# Mutating a minibinder against an SRPBCC family protein

Target, an SRPBCC family protein from Gammaproteobacteria: MIELAKVSTTISAPVAVVFDYVTNMENYGDWFPGVVAIRSDNDLPHATVGKTYLETLQLPGGEYELSIEVIQSEAKGLFLTQGDLEGVLPQMTMRFSEEQEGTCTFDLQYHSRNTTLSEESEIIIALRKDLAERASTALVNLKNTF

Starting binder, 67 residues: SEEEREKKLIKLFLKKFKKLIKYYKEKGDSKLSLDEIIEKIKEELKDEFKDEEEFYKVVAEVLSAFF

Co-folded model of the target and the binder:
């Protein structure tokens, strides 16, 4: 796997509150830039392994859809999803910890699962730059939610 | 405007990207990597982009939207 972005912030809210909010992926568009809509695809509860969502993206030239699946979910510690974009194979990882009572240290990390990509490729260099900016903005928005 | 130009270039790239991904997926061919697909699009659209820097900026903006 190739790491594309890793950002971190401290949120003035308990880990359980932050975990419940972000692991409901229907909230994703409220804090991550560029997500127009995301809805549950199957009937599993949020934060459940195997839960699927459909994300709708509005891009020049049309509307696009991405399927997202919860792969790992450990209450108050870890939440990991994977997207089905061919050629990129996106992965998102959220990590939660409490270093001080009533606060949440939140880590947001993105990878590509495509093992054929080189870290020196122009695609990866440019993607890391753009995604780091989006992810940094996302954490500002998320912090301001609480 | 620069913003309108960028939107035009994103639209052109996405049209080619979607078509090529669909083609290779239907063919059942995993031989063509992401790098090869992007290079094919770059060659097909070479007259539309100012240079490689502009091209890879557009690629990155498109792909990052899927995270």

Helix 1 of the binder lies along the target's strands and loop from Leu59 to Tyr64, and helix 2 meets target Gly87, Leu117 and Ile123. Helix 3 follows the target's helical stretch from Glu122 to Arg134, bringing the binder's C-terminus among hydrophobic side chains. All structures and binding effects here are computed, and only experiments could confirm them. Each trial mutates the current lead, which at first is the starting design.

## Helix 3 and the C-terminus

Trial 1, Ala60Tyr: predicted binding deteriorates sharply versus the current lead. Binder Ala60 rests against target Ala126, whereas the tyrosine variant cannot be placed reliably. The helices probably sit too close here to admit an aromatic ring. Ala60 stays.

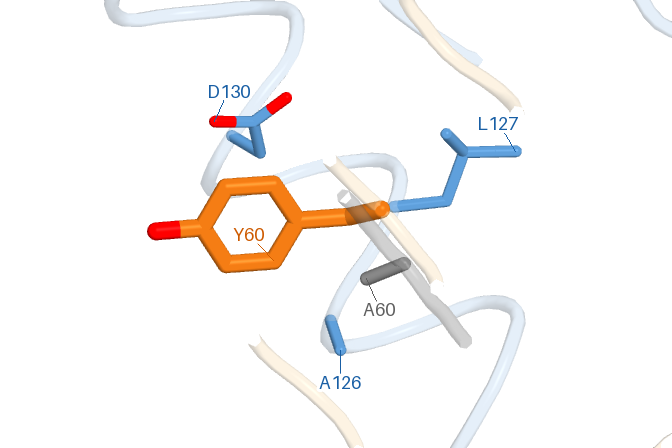
Ala60Tyr beside target Ala126, Leu127 and Asp130, with the old side chain gray, the new one orange and target residues blue. Only one of the repeated predictions is pictured each time, with dashes for its possible hydrogen bonds; the description keeps to bonds found in a majority of the models.

In trial 2, the Lys11Gly/Phe67Met variant is predicted to bind the target better. Lys11 lies against target Pro60 and Gly61, while glycine only grazes that region. Met67 keeps the phenylalanine's contacts with target Leu4, Pro90, Tyr110 and Leu131, but gives up Val88, Leu127 and a backbone hydrogen bond to Tyr28. Flexible methionine may fit this pocket more comfortably, though either mutation could be responsible. Both carry forward.

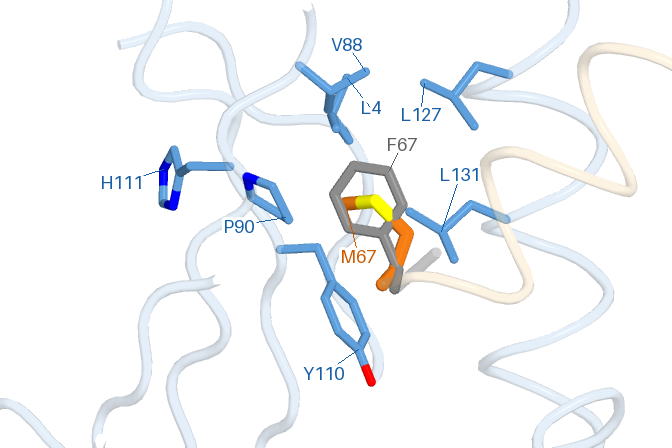
Phe67Met among target Leu4, Val88, Pro90, Tyr110, Leu127 and Leu131.

Summary for trial 3, Phe66Leu: a predicted improvement. In the current lead, Phe66 touches target Glu55, Leu57 and the target's own Leu66. The new side chain keeps both leucines and exchanges Glu55 for Tyr64 and Leu85, less polar neighbours that plausibly suit it better. This variant becomes the current lead.

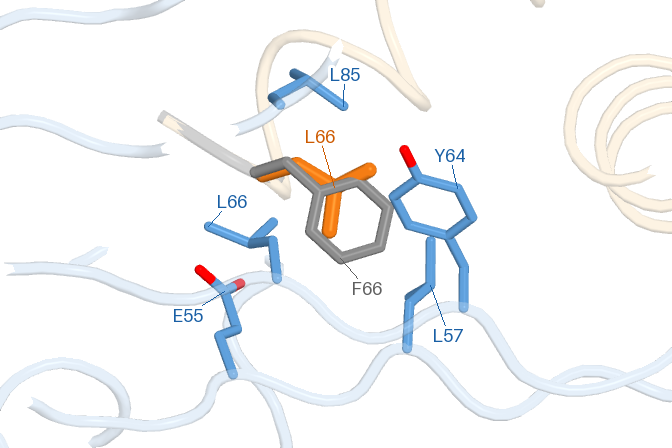
Binder Phe66Leu with target Glu55, Leu57, Tyr64, Leu66 and Leu85.

## Contacts around target Tyr64 and Gly87

In trial 4, the Lys18Gln/Ala65Ser variant is predicted to perform on par with the current lead. Gln18 stays against target Tyr64 but lacks the lysine's hydrogen bond to the Glu63 backbone. Ala65 contacts target Gly34, which serine only brushes. Neither interaction appears essential, and neither mutation is kept.

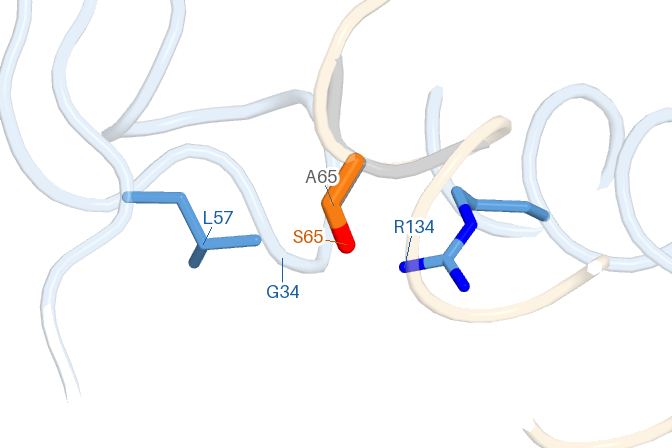
Ala65Ser near target Gly34, Leu57 and Arg134.

Trial 5, Lys18His/Leu34Gln: computed binding falls far below that of the current lead. His18 keeps target Tyr64 and loses the bond to Glu63, as glutamine does without harm in trial 4. Gln34 keeps target Gly87 and Leu117 but loses Ile123. A polar amide in this hydrophobic spot is the likelier culprit, although the mutations are not tested apart. Both are dropped.

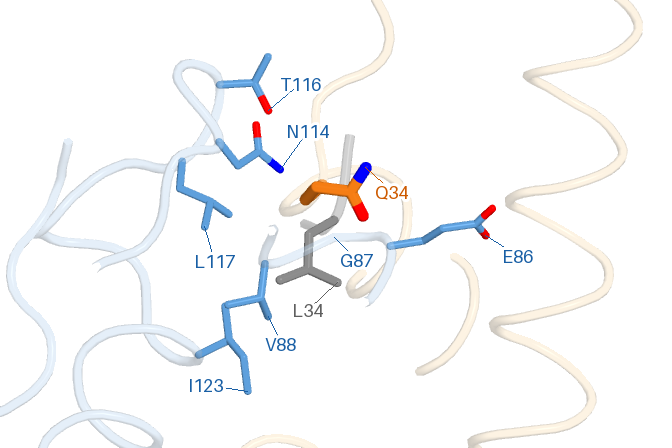
Leu34Gln with target Gly87, Val88, Leu117 and Ile123.

## The C-terminal end of helix 3

In trial 6, the Ser64Lys variant is expected to bind the target far worse. Ser64 hydrogen-bonds to target Asp130 and leans on Arg134; with lysine, no dependable complex emerges. Lysine could in principle pair with Asp130, but it is probably too long for the space and would bring positive charge near Arg134. Ser64 stays.

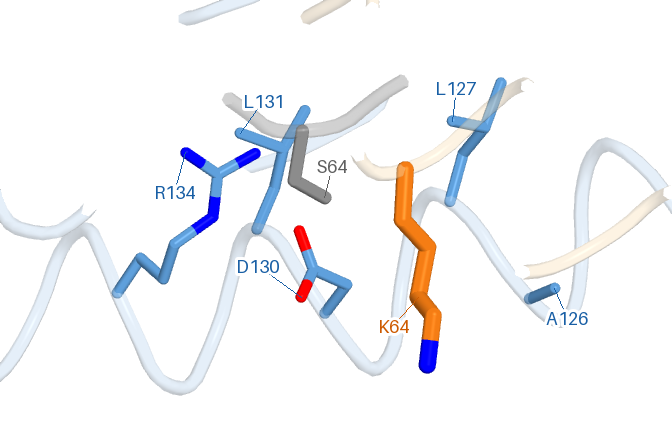
Ser64Lys facing target Asp130, Leu131 and Arg134.

Summary for trial 7, Ala65Tyr/Met67Tyr: a large predicted setback. Ala65 sits against target Gly34, and Met67 among target Leu4, Val88, Pro90, Tyr110 and Leu131. The variant's placement is too uncertain to read new contacts. Crowding at 65 or a buried hydroxyl at 67 could be the cause, and both mutations are discarded.

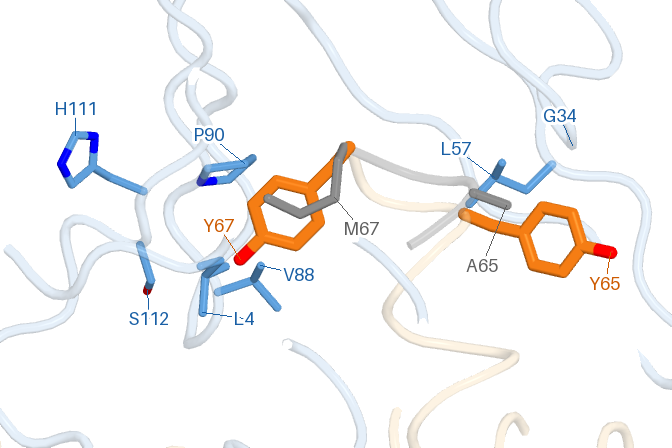
Met67Tyr and Ala65Tyr with target Leu4, Gly34, Leu57, Val88 and Pro90.

## Across the binder's three helices

In trial 8, the Ile10Lys/Phe17Leu/Leu34Ile/Leu66Ile variant roughly matches the current lead in predicted binding. Lys10 touches target Leu59 as isoleucine does. Leu17 keeps target Tyr64 but loses Leu85, while Ile66 keeps target Leu57 and Leu85 but loses Tyr64 and Leu66. Ile34 trades target Ile123 for Val88 and adds a backbone-to-backbone hydrogen bond with Gly87. These hydrophobic swaps seem tolerable together, though gains may mask losses. None is kept.

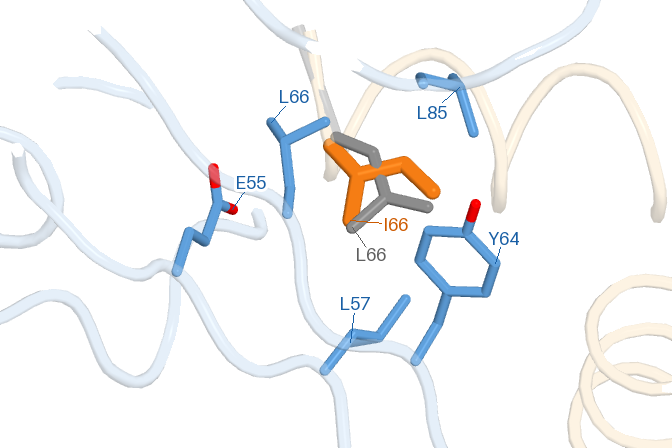
Binder Leu66Ile beside target Leu57, Tyr64, Leu66 and Leu85.

Trial 9, Glu6Arg/Ile10Lys/Asp35Glu/Glu61Gln: predicted binding improves over the current lead. Position 6 has no stable target contact before or after, and position 10 stays on target Leu59. Asp35 touches target Ile123, whereas the longer Glu35 reaches Leu117 and Ser121 and hydrogen-bonds to the Ser118 backbone. Gln61 preserves a backbone hydrogen bond to target Arg134 while removing a negative charge near Asp130. The new bond and the eased repulsion are both plausible causes, but neither is isolated. All four mutations carry forward.

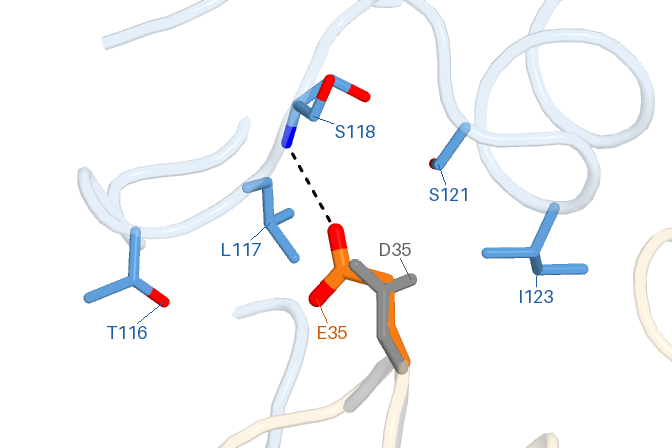
Asp35Glu with target Leu117, Ser118, Ser121 and Ile123.

In trial 10, the Lys10Val/Ile21Val/Leu34Arg/Ala60Gly variant is modelled as binding far worse. The valines at 10 and 21 preserve contact with target Leu59 and Glu86, respectively. Arg34 forms a salt bridge with target Glu86 but leaves Leu117, and Gly60 scarcely reaches target Ala126. Lost hydrophobic packing may outweigh the new charge pair, and glycine may also loosen helix 3. The current lead stands.

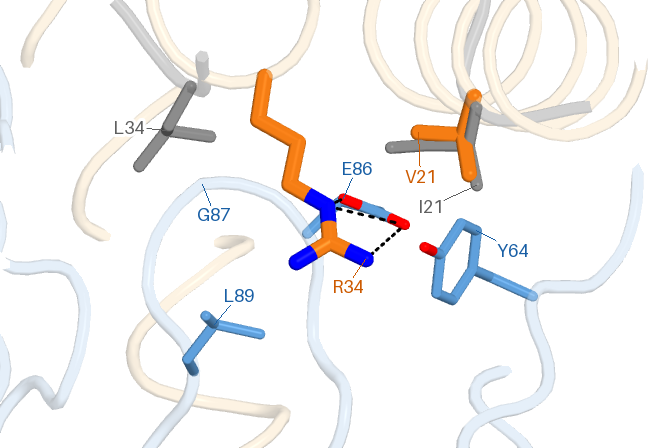
Leu34Arg and Ile21Val near target Tyr64, Glu86 and Gly87, with the old binder overlaid on the new pose.

Summary for trial 11, Lys15His/Phe17Tyr/Tyr56Arg/Ala65Ser: a neutral change in predicted binding. Position 15 only skims target Gly61 with either residue. Tyr17 keeps target Tyr64 and exchanges Leu85 for a hydrogen bond to the Glu86 backbone. Arg56 retains target Glu122 and Ile123, adding a salt bridge to the former, and Ser65 settles against target Leu57. Losses elsewhere, including the hydrogen bonds from binder Lys18 and Glu35, may offset these gains. Nothing carries forward.

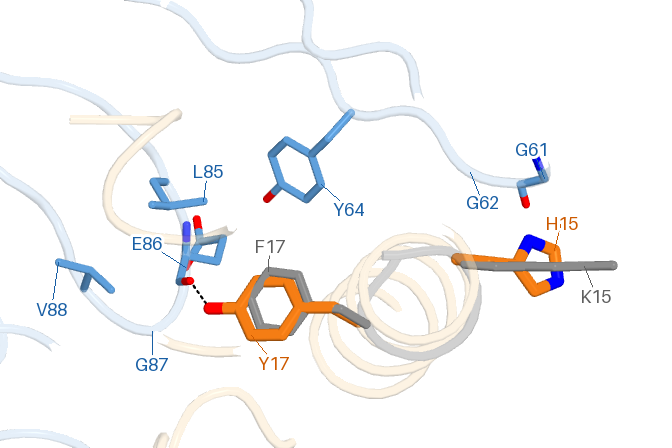
Phe17Tyr and Lys15His with target Gly61, Tyr64, Leu85 and Glu86.

## Along helices 1 and 2

In trial 12, the Ile41Val variant is computed to perform about as well as the current lead. Neither side chain makes lasting contact with the target, which probably explains why trimming this helix 2 residue matters little. Ile41 stays.

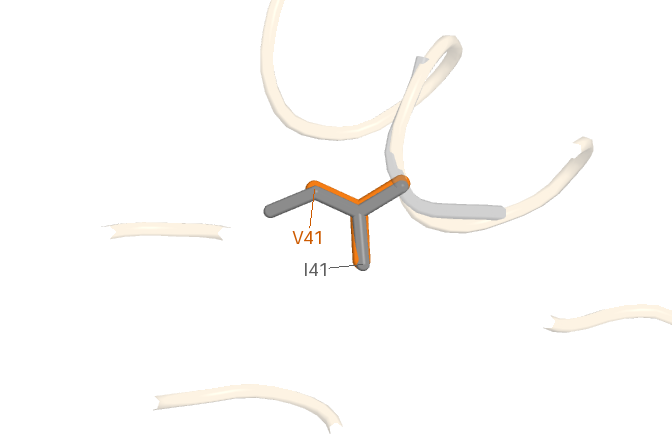
Ile41Val, with no target residue close enough to be drawn.

Trial 13, Ile21Val: predicted binding holds steady versus the current lead. Both residues lie against target Glu86, so the extra carbon seems dispensable. This suggests that the drop in trial 10 comes from its other mutations. Ile21 is retained.

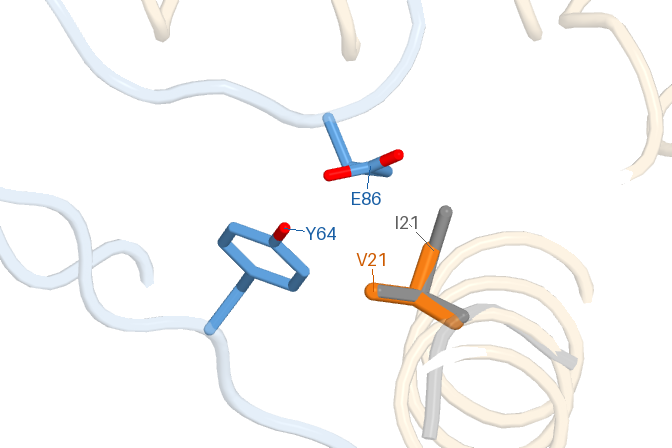
Ile21Val beside target Tyr64 and Glu86.

In trial 14, the Phe17Tyr/Lys18Gln variant is predicted to bind about as well as the current lead. Tyr17 again trades target Leu85 for a hydrogen bond to the Glu86 backbone, apparently an even exchange. Gln18 here reproduces the lysine's bond to the target Glu63 backbone, and both positions stay on Tyr64. Neither mutation is adopted.

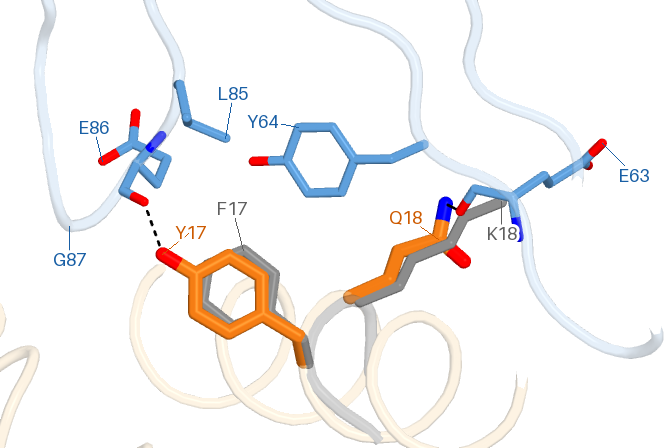
Phe17Tyr and Lys18Gln with target Glu63, Tyr64, Leu85 and Glu86.

## The flanks of the interface

Summary for trial 15, Gly11Asn/Glu35Met/Tyr56Leu/Gln61Met: a major setback in predicted binding. Met35 moves onto target Ile123, giving up Leu117, Ser121 and the hydrogen bond to Ser118. Asn11 remains marginal near target Pro60, Leu56 keeps target Glu122 and Ile123, and Met61 keeps the backbone bond to target Arg134. Binder Glu52 also comes close to the like-charged target Glu122. That repulsion and the lost loop contacts may contribute, but no single mutation can be blamed. All four are dropped.

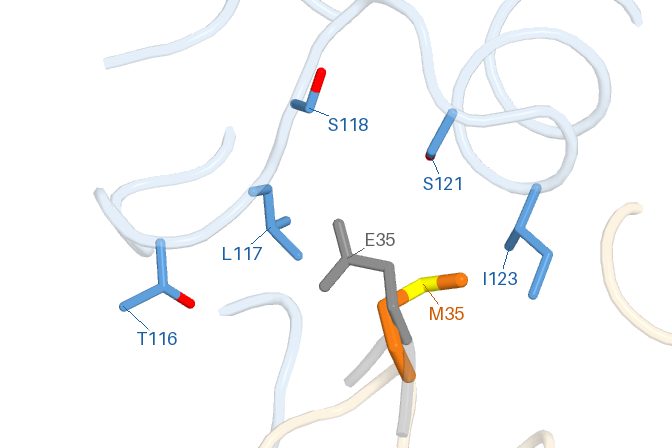
Glu35Met among target Leu117, Ser118, Ser121 and Ile123.

In trial 16, the Lys18Gln variant is expected to perform on par with the current lead. Glutamine keeps target Tyr64 but loses the hydrogen bond to the Glu63 backbone. With the mutation now isolated, that bond appears to contribute little. Lys18 stays.

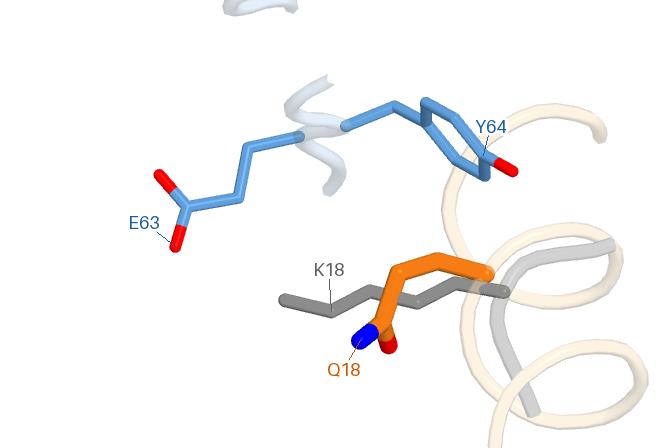
Lys18Gln beside target Glu63 and Tyr64.

## The whole interface

The best design comes from trial 9 and is predicted to bind far better than the start. It carries Glu6Arg, Ile10Lys, Lys11Gly, Asp35Glu, Glu61Gln, Phe66Leu and Phe67Met, and its interface is modelled with confidence.

Final binder: SEEERRKKLKGLFLKKFKKLIKYYKEKGDSKLSLEEIIEKIKEELKDEFKDEEEFYKVVAQVLSALM

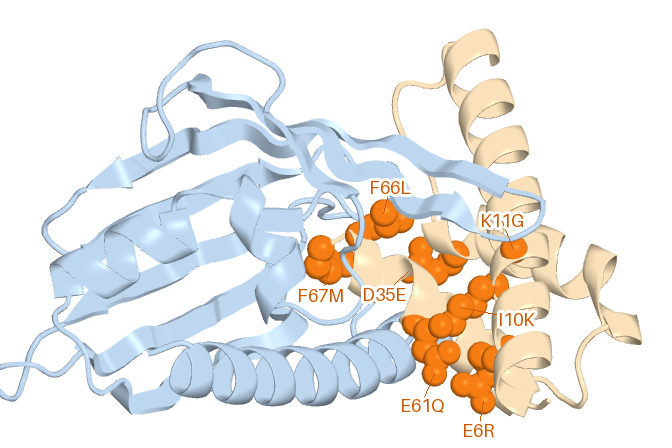
The final complex, with the target pale blue, the binder pale orange and side chains that differ from the start as orange spheres.

The predictions favor a binder that ends in aliphatic side chains: leucine at 66 against target Leu57, Leu66 and Leu85, and methionine at 67 among target Leu4, Val88, Pro90, Tyr110 and Leu131. Only the leucine's benefit is shown in isolation. Along helix 3 they favor small residues, with Ala60 against target Ala126 and Ser64 bonded to target Asp130.

On helix 2, the favored pattern is leucine or isoleucine at 34 and a glutamate at 35 that reaches the target Ser118 backbone. Like neutral glutamine at 61, these preferences are inferred from combined mutations. Helix 1 covers target Tyr64 with Leu14, Phe17 and Lys18, and accepts modest substitutions at 17, 18 and 21.

The predictions argue most directly against bulky residues at binder positions 60 and 64. Less directly, they disfavor paired tyrosines at 65 and 67, polar or charged residues at 34, and removing the hydrogen-bonding group at 35. An added salt bridge or hydrogen bond does not by itself promise better predicted binding, especially when it costs hydrophobic packing.